Stepwise substitutions in a nanobody against 5-hydroxyisourate hydrolase

Target, a bacterial 5-hydroxyisourate hydrolase: MSGITTHVLDTAKGKPGKGIQVTLEKKSGNEYQRIGGGKTNDDGRLPGLLADDHELESGIYRISFDTGSYYKSEGLKCFYPEASIVFEIENPTEHFHVPLLISGYGYSTYRGS

Starting nanobody: QVQLQESGGGLVQAGGSLRLSCAASGTGFRIIEMGWYRQAPGKEREFVAAINSNGFPVYADSVKGRFTISRDNAKNTVYLQMNSLKPEDTAVYYCAVDAVDRSTRREEYYWGQGTQVTVSS

Computed backbone of the complex, before any changes:
Amino acid sequence: MSGITTHVLDTAKGKPGKGIQVTLEKKSGNEYQRIGGGKTNDDGRLPGLLADDHELESGIYRISFDTGSYYKSEGLKCFYPEASIVFEIENPTEHFHVPLLISGYGYSTYRGS
Amino acid sequence: QVQLQESGGGLVQAGGSLRLSCAASGTGFRIIEMGWYRQAPGKEREFVAAINSNGFPVYADSVKGRFTISRDNAKNTVYLQMNSLKPEDTAVYYCAVDAVDRSTRREEYYWGQGTQVTVSS
């Protein structure tokens, strides 16, 4: 059972982060290569972030969120046009939940499993 | 398939407390996140709180400090302790569960039927 999932929540407004472009990359040498992505749905979730048959490998990953477009759609100025989180997978048979919590003055993430 | 059973709603005076419960049942899934949303009449559904499998909680700003989310992994049950309730908390509260099907590895999302919470002045 493996995979990477995400969920974008606007904790200041109590809303899902709908319609946010997400890009998932894996580090190869000094470069990142795109392995998945899409836009969050009405609930702020992204089913199919990775293809169902994608085989995870150990290594360094980067997940990036187009937070600028979200804030623009909400009519707000944005200090964070993008949020990027780098994480490492040692055991690719595990499940990795990497959510983004956004607010007016910051963002945060945490690891779920 | 995951099945959700919510309970604990009702009528309470402002300043009072309620505790909501949502039990998830079924086989062949891993639950990765459980949470609560609410919808007041004429408003969009809003996020209230969520908790991951490791017990890490997240709260909307409007309820932080008054509501506490907790989880019993052995029972696949999430709880929402709601203290210092205000009339603005009046809504139908929905349990939400993010699960991964163990065989297909696909994410699946489940919603409860909702339980009414009414806070009178």

The site spans strands and loops of the target. In the starting model, CDR1 meets the target's His7, His95 and His97, CDR2 lies against its Leu101 and C-terminal tail around Tyr110, and CDR3 reaches its N-terminus, Arg45 and Asp52. The binder's framework also touches the target between Leu9 and Gly14. Residues are numbered sequentially along each chain, not by an antibody scheme.

All structures and outcomes here are computed, and none has been tested experimentally. Each step modifies the best design so far, called the template, and is compared with it.

The binder with I32Q+V100L should bind the target less avidly than the template. In CDR1, Ile32 rests against the target's His95 and His97, while Val100 in CDR3 only grazes that His95. The variant has no reliable pose, so the effects of a polar residue at 32 and a larger one at 100 cannot be separated.

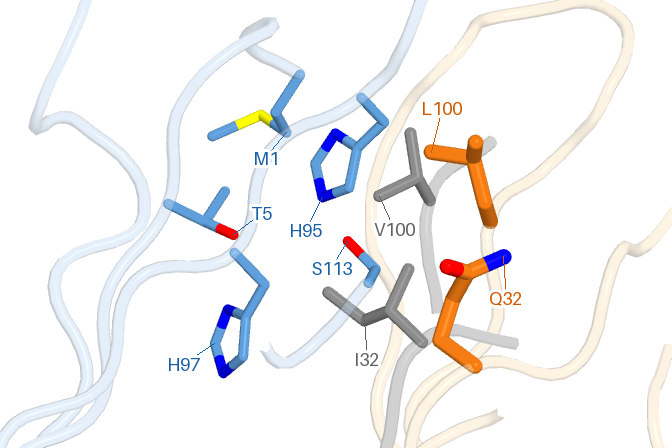
Close-up of I32Q+V100L near target Thr5, His95 and His97, with old side chains gray, new ones orange and target residues blue. Only one of the repeated predictions is pictured each time, with dashes for its possible hydrogen bonds; the text follows the consensus of the predictions, so the two can differ.

For E107T, the predicted verdict is neutral for binding. Glu107 in CDR3 packs against the target's Thr5, whereas the shorter threonine only brushes Ser2, Thr5 and His95. The binder's Ser53 also loses a hydrogen bond, yet neither loss seems to matter much. The template stays.

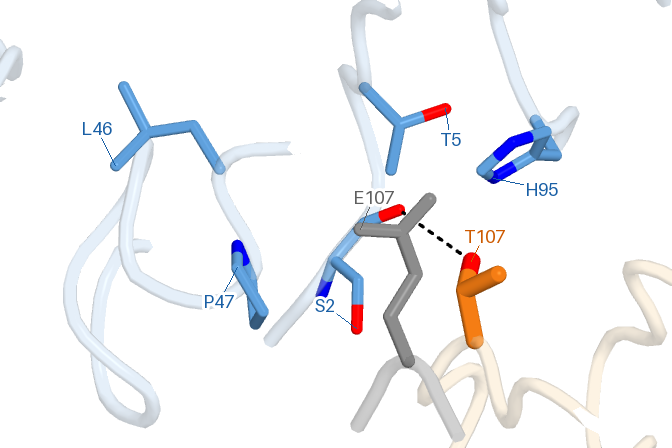
E107T with target Ser2, Thr5 and His95.

When introduced into this binder, N52L is predicted to improve binding. Asn52 in CDR2 touches the target's Tyr110 and hydrogen-bonds to the backbone of Arg111. Leucine gives up that bond but packs against both Leu101 and Tyr110, suggesting that this patch rewards a hydrophobic side chain. The pose also shifts: the binder's Glu33 trades its hydrogen bond to target Tyr110 for one to His97 and a salt bridge with Arg45. This variant becomes the template.

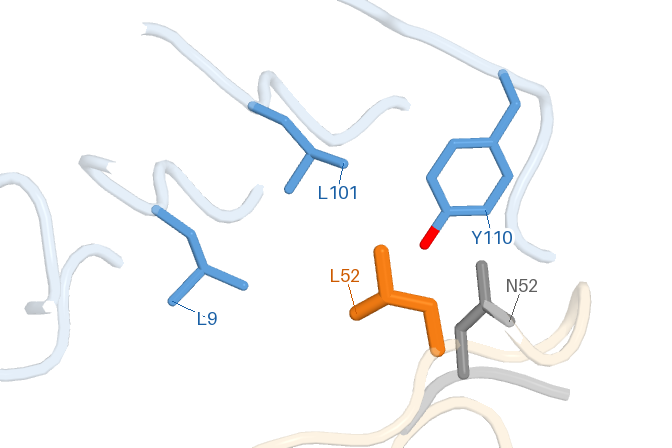
N52L with target Leu9, Leu101 and Tyr110, the old binder laid onto the new pose.

Given R106K, the variant is expected to roughly equal the template in binding. Arg106 in CDR3 forms a salt bridge with the target's Asp52. Lysine keeps the charge but loses the pairing and merely skims target Met1, so the bridge probably contributes little.

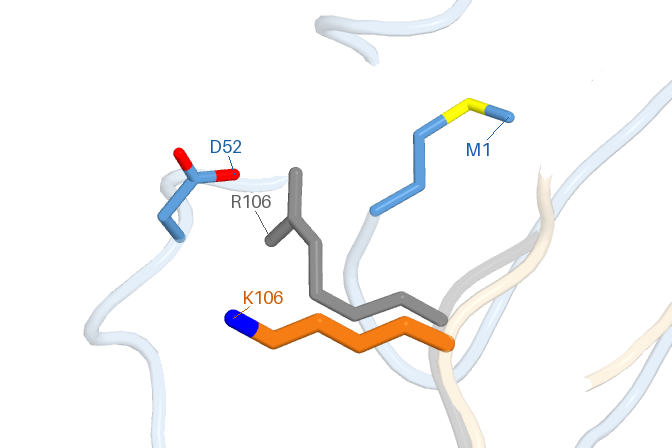
R106K with target Met1 and Asp52.

Once E33D is made, the modelled interaction is about as strong as in the template. Glu33 in CDR1 hydrogen-bonds to the target's His7 and His97 and pairs with its Arg45. The shorter aspartate keeps the histidine bonds without the salt bridge, while the binder's Arg30 gains a bond to the backbone of target Ser113. A shorter acid appears adequate, but the template retains glutamate.

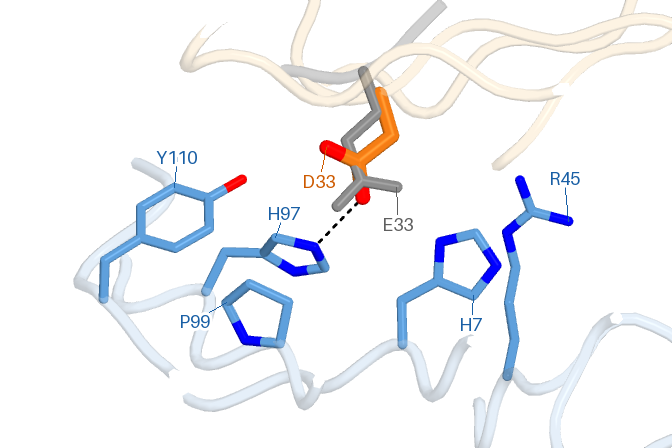
E33D with target His7, Arg45 and His97.

The binder with N54K should bind less avidly than the template. Both asparagine and lysine at this CDR2 position lie against the target's Tyr110, so the contacts do not explain the loss. A positive charge near target Arg111 is one possible cause.

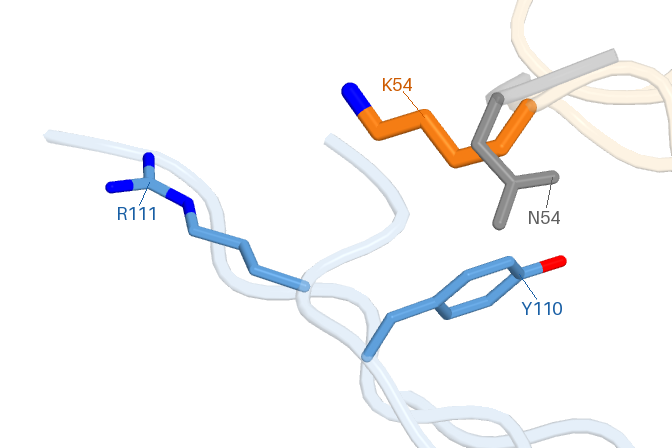
N54K with target Tyr110 and Arg111.

The computed verdict on N54V is neutral for binding. Valine preserves the packing on target Tyr110, and the binder's Arg30 picks up a hydrogen bond to the backbone of target Ser113. Position 54 evidently can do without its amide, accepting a small uncharged residue more readily than lysine. Asn54 stays in the template.

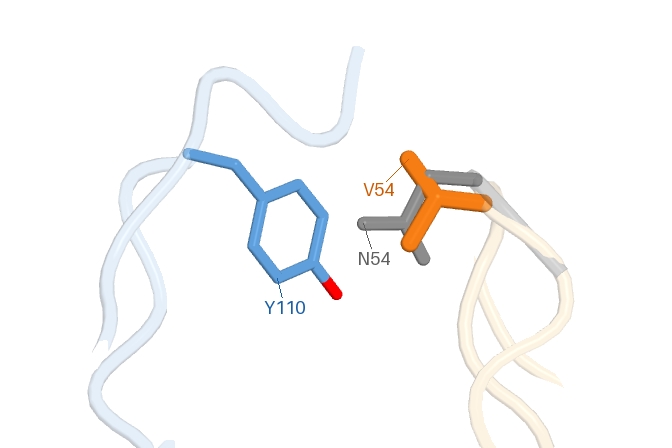
N54V with target Tyr110.

Introducing I32R is predicted to impair binding severely. In the template, Ile32 sits against the target's His97 and Ser113, and with arginine the complex cannot be modelled with confidence. A long, charged side chain probably fits poorly where a compact hydrophobic one packs.

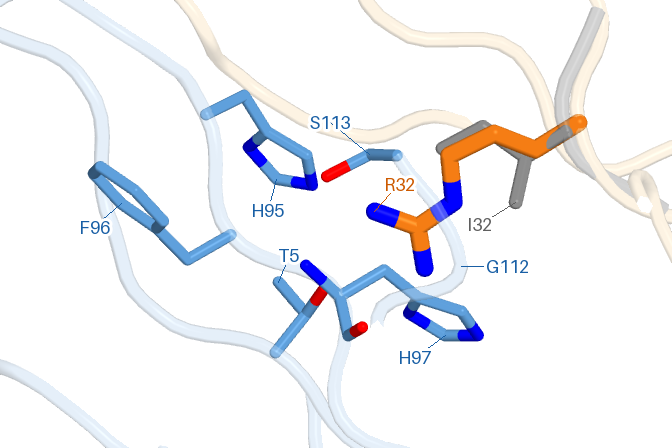
I32R with target His95, His97 and Ser113, the variant laid onto the template's pose.

Given S53D+R105L, the variant is expected to fall short of the template. In CDR2, Ser53 hydrogen-bonds to the backbone of target Gly112, whereas aspartate bonds to Ser113. In CDR3, leucine loses the bond that Arg105 makes to the backbone of target Thr93, but still packs there, keeps a main-chain bond to His95 and adds contact with Met1. This step alone cannot assign the loss to either substitution.

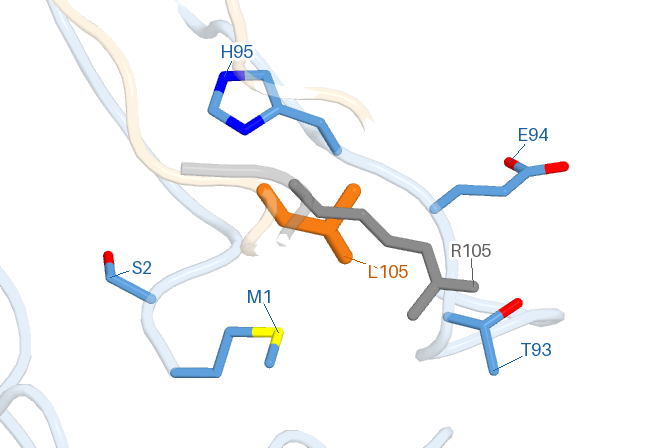
R105L with target Met1, Thr93 and His95.

Once L52R+N54L is made, the predicted interaction is badly undermined. Leu52 and Asn54 both pack on the target's Tyr110, with Leu52 also reaching Leu101, and the variant yields no dependable pose. A charge on this hydrophobic patch is a plausible cause, although Leu54 may share the blame.

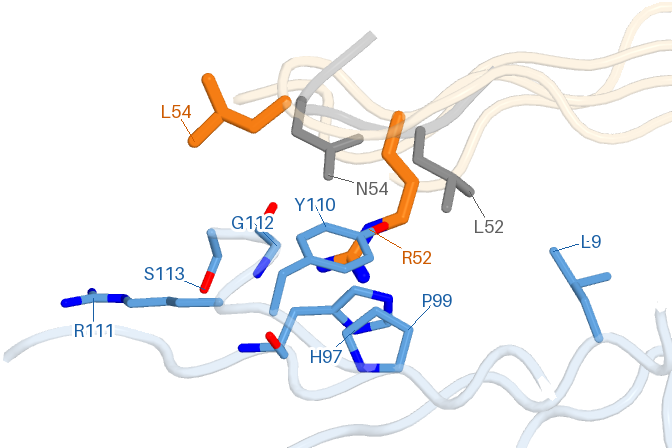
L52R+N54L with target Leu9, Tyr110 and Arg111, the variant laid onto the template's pose.

The binder with R105L alone should bind about as avidly as the template. Leucine packs on the target's Thr93 and Glu94 and gives up the hydrogen bonds to Thr93 and His95. Those bonds appear dispensable, which points to S53D as the likelier liability in the earlier pair. The template is unchanged.

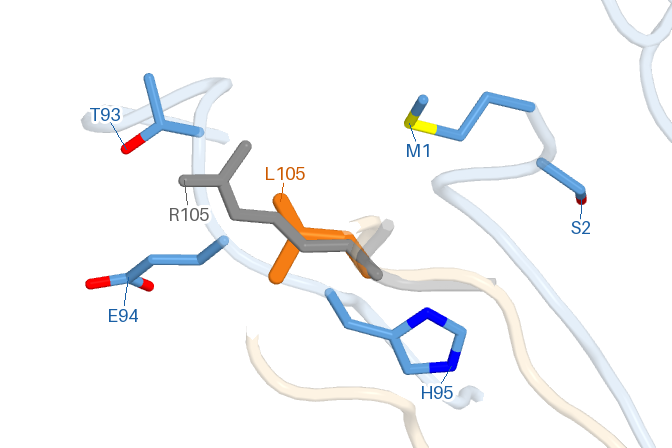
R105L with target Thr93, Glu94 and His95.

For E33T, the predicted verdict is destabilizing for binding. Threonine scarcely reaches the target's His7 and His97, losing glutamate's hydrogen bonds and its salt bridge with Arg45. The binder's framework Phe47 also slips off target Leu9. Since aspartate is tolerated, the loss plausibly comes from removing the carboxylate that engages the histidines.

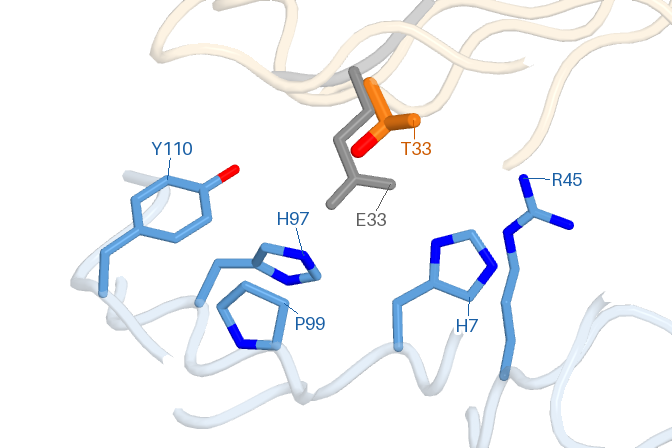
E33T with target His7, Arg45 and His97.

When introduced together, E33D+R105V has no clear effect on predicted binding. Asp33 again holds the target's His7 and His97 without pairing with Arg45, and Val105 replaces arginine's hydrogen bonds with packing on target Glu94 and His95. Contact with target Leu9 passes from the binder's Phe47 to its Leu52. The result agrees with the earlier tolerance at both positions, and neither substitution is kept.

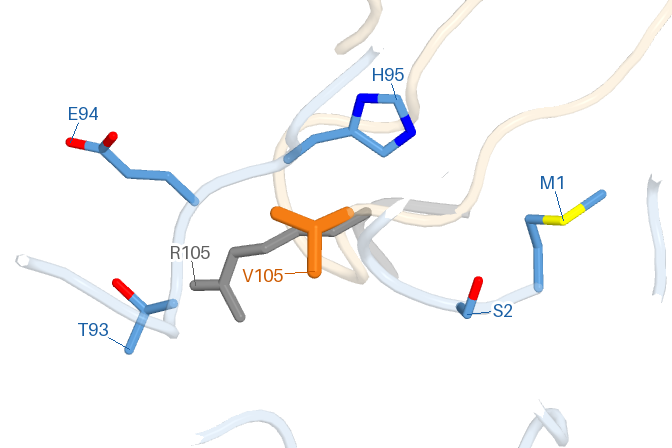
R105V with target Thr93, Glu94 and His95.

Given Y109V, the variant is expected to surpass the template in binding. Tyrosine and valine at this CDR3 position both pack against the target's Arg45. Elsewhere, the binder's Arg106 gains packing on target Asp52, and its Glu33 loses the salt bridge with Arg45. The smaller side chain may let the loop settle better, but the contacts offer no clear explanation. Y109V is carried into the template.

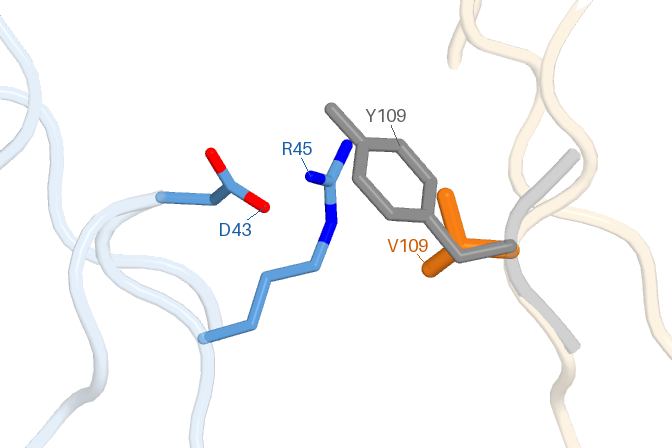
Y109V with target Asp43 and Arg45.

Once L52K+Y59F is made, the modelled interaction is greatly weakened, and no trustworthy pose remains. In CDR2, Tyr59 has only glancing contact with the target's Gly14, whereas Leu52 packs on Leu101 and Tyr110. As with arginine, a charge at 52 is the natural suspect, though neither basic residue is tested alone.

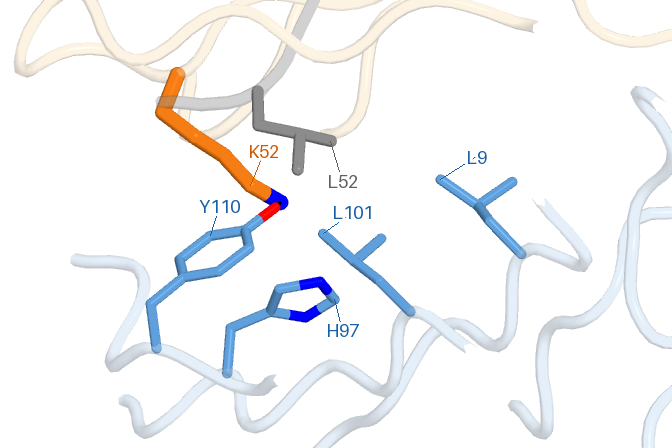
L52K with target Leu9, Leu101 and Tyr110.

The binder with L52I should bind less avidly than the template. Isoleucine keeps the target's Tyr110 but touches Gly112 in place of Leu101, and the binder's neighbouring Ser53 and Asn54 lose their contacts with the target's tail. The two isomers are similarly hydrophobic, so shape probably matters: branching next to the backbone may disturb how CDR2 sits.

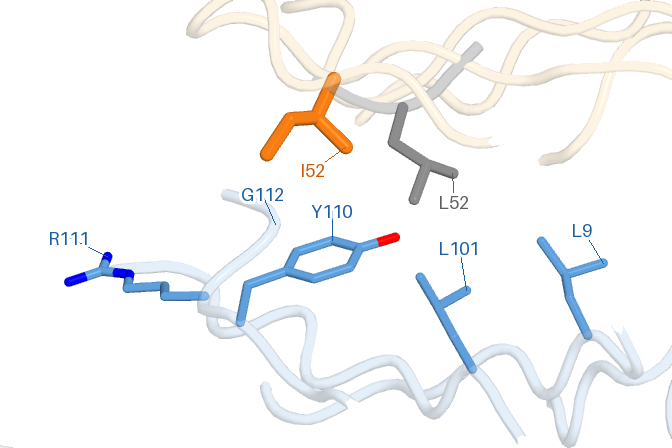
L52I with target Leu101, Tyr110 and Gly112.

The computed verdict on S53D alone is destabilizing for binding. Aspartate exchanges serine's hydrogen bond to the backbone of target Gly112 for bonds to Tyr110 and Ser113, while the binder's Ile32 loses contact with that Ser113. The new bonds may not repay the cost of stripping water from a carboxylate, particularly near the target's negatively charged C-terminus.

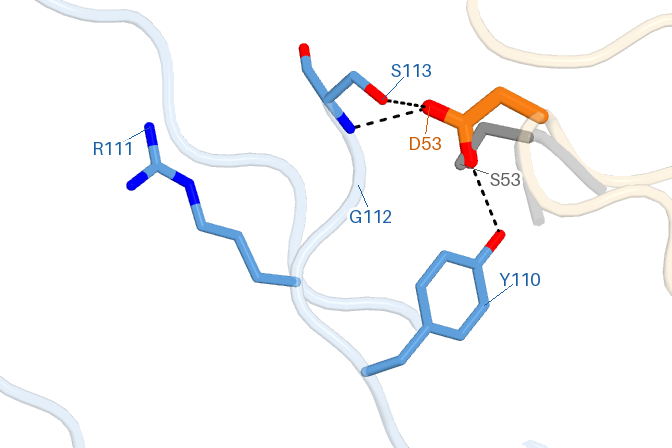
S53D with target Tyr110, Gly112 and Ser113.

When introduced into this binder, L52F+F56I is predicted to improve binding. Phe52 leaves leucine's partners, the target's Leu101 and Tyr110, to pack on His97, Pro99 and Gly112. Also in CDR2, Ile56 lies on target Tyr110, where Phe56 touched Leu101. The pose shifts, bringing the binder's Arg30 onto target Met1 and His95 and its Ile32 onto Thr5, at the cost of some other contacts. Moving the aromatic ring from 56 to 52 may fit the surface better, but the credit belongs to the pair, which enters the template.

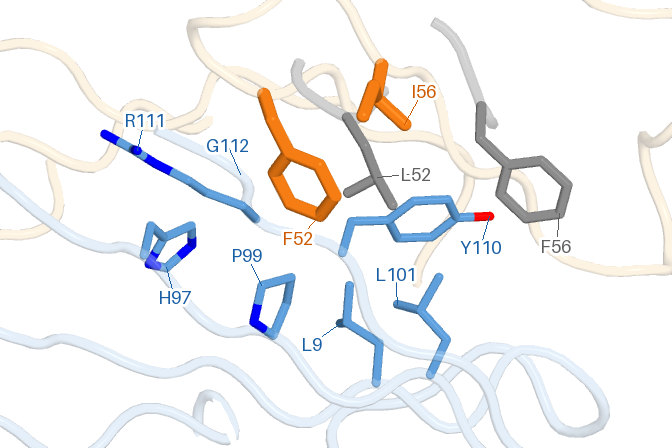
L52F+F56I with target His97, Pro99, Leu101, Tyr110 and Gly112.

Given E33Q, the variant is expected to fall far short of the template. Glutamine still hydrogen-bonds to the target's His7 and His97 but lacks the salt bridge with Arg45 that Glu33 makes in this template. The binder's Arg30 and Ile32 lose their recently gained packing, although its Val100 and Glu107 gain contacts. Aspartate also lacks the bridge and is tolerated in an earlier template, so the negative charge itself probably matters, perhaps by strengthening the histidine bonds.

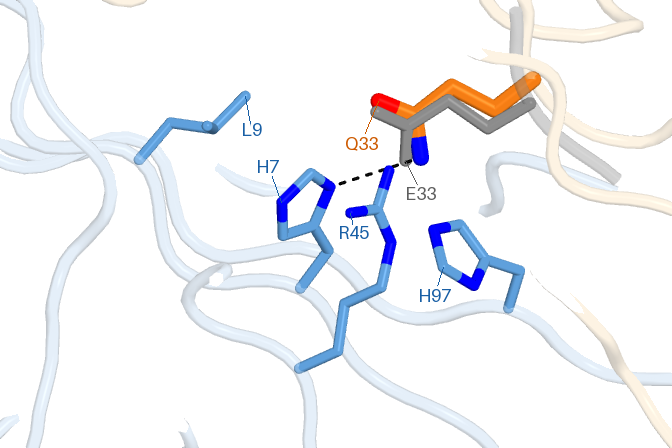
E33Q with target His7, Arg45 and His97.

The best design overall differs from the start by N52F+F56I+Y109V. It is predicted to bind far better than the starting nanobody, with a confidently modelled interface.

Final nanobody: QVQLQESGGGLVQAGGSLRLSCAASGTGFRIIEMGWYRQAPGKEREFVAAIFSNGIPVYADSVKGRFTISRDNAKNTVYLQMNSLKPEDTAVYYCAVDAVDRSTRREEVYWGQGTQVTVSS

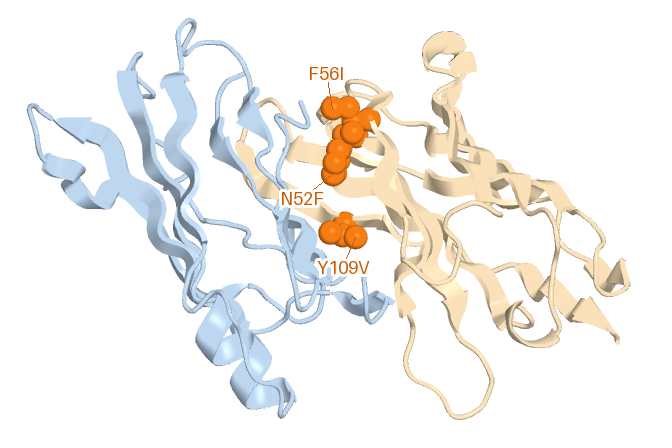
The whole final complex, with the target pale blue, the binder pale orange and side chains that differ from the start as orange spheres.

Against this target, the predictions favor an acidic residue at binder position 33, facing the target's His7 and His97, beside a hydrophobic Ile32. At binder position 52 they favor leucine over asparagine or isoleucine, and better still phenylalanine paired with Ile56, which together cover the target's His97, Pro99, Tyr110 and Gly112. Serine suits position 53, asparagine or valine suits 54, and valine is preferred to tyrosine at 109, against target Arg45. The binder's Phe47, Val58, Asp61 and Asp98 also make contacts, but their preferences are untested, while positions 105 to 107 tolerate the substitutions tried.

The predictions argue against removing the charge at binder position 33, and against placing arginine at 32, aspartate at 53, lysine at 54 or, probably, a basic residue at 52. They favor well-shaped hydrophobic packing around a retained carboxylate over simply adding hydrogen bonds.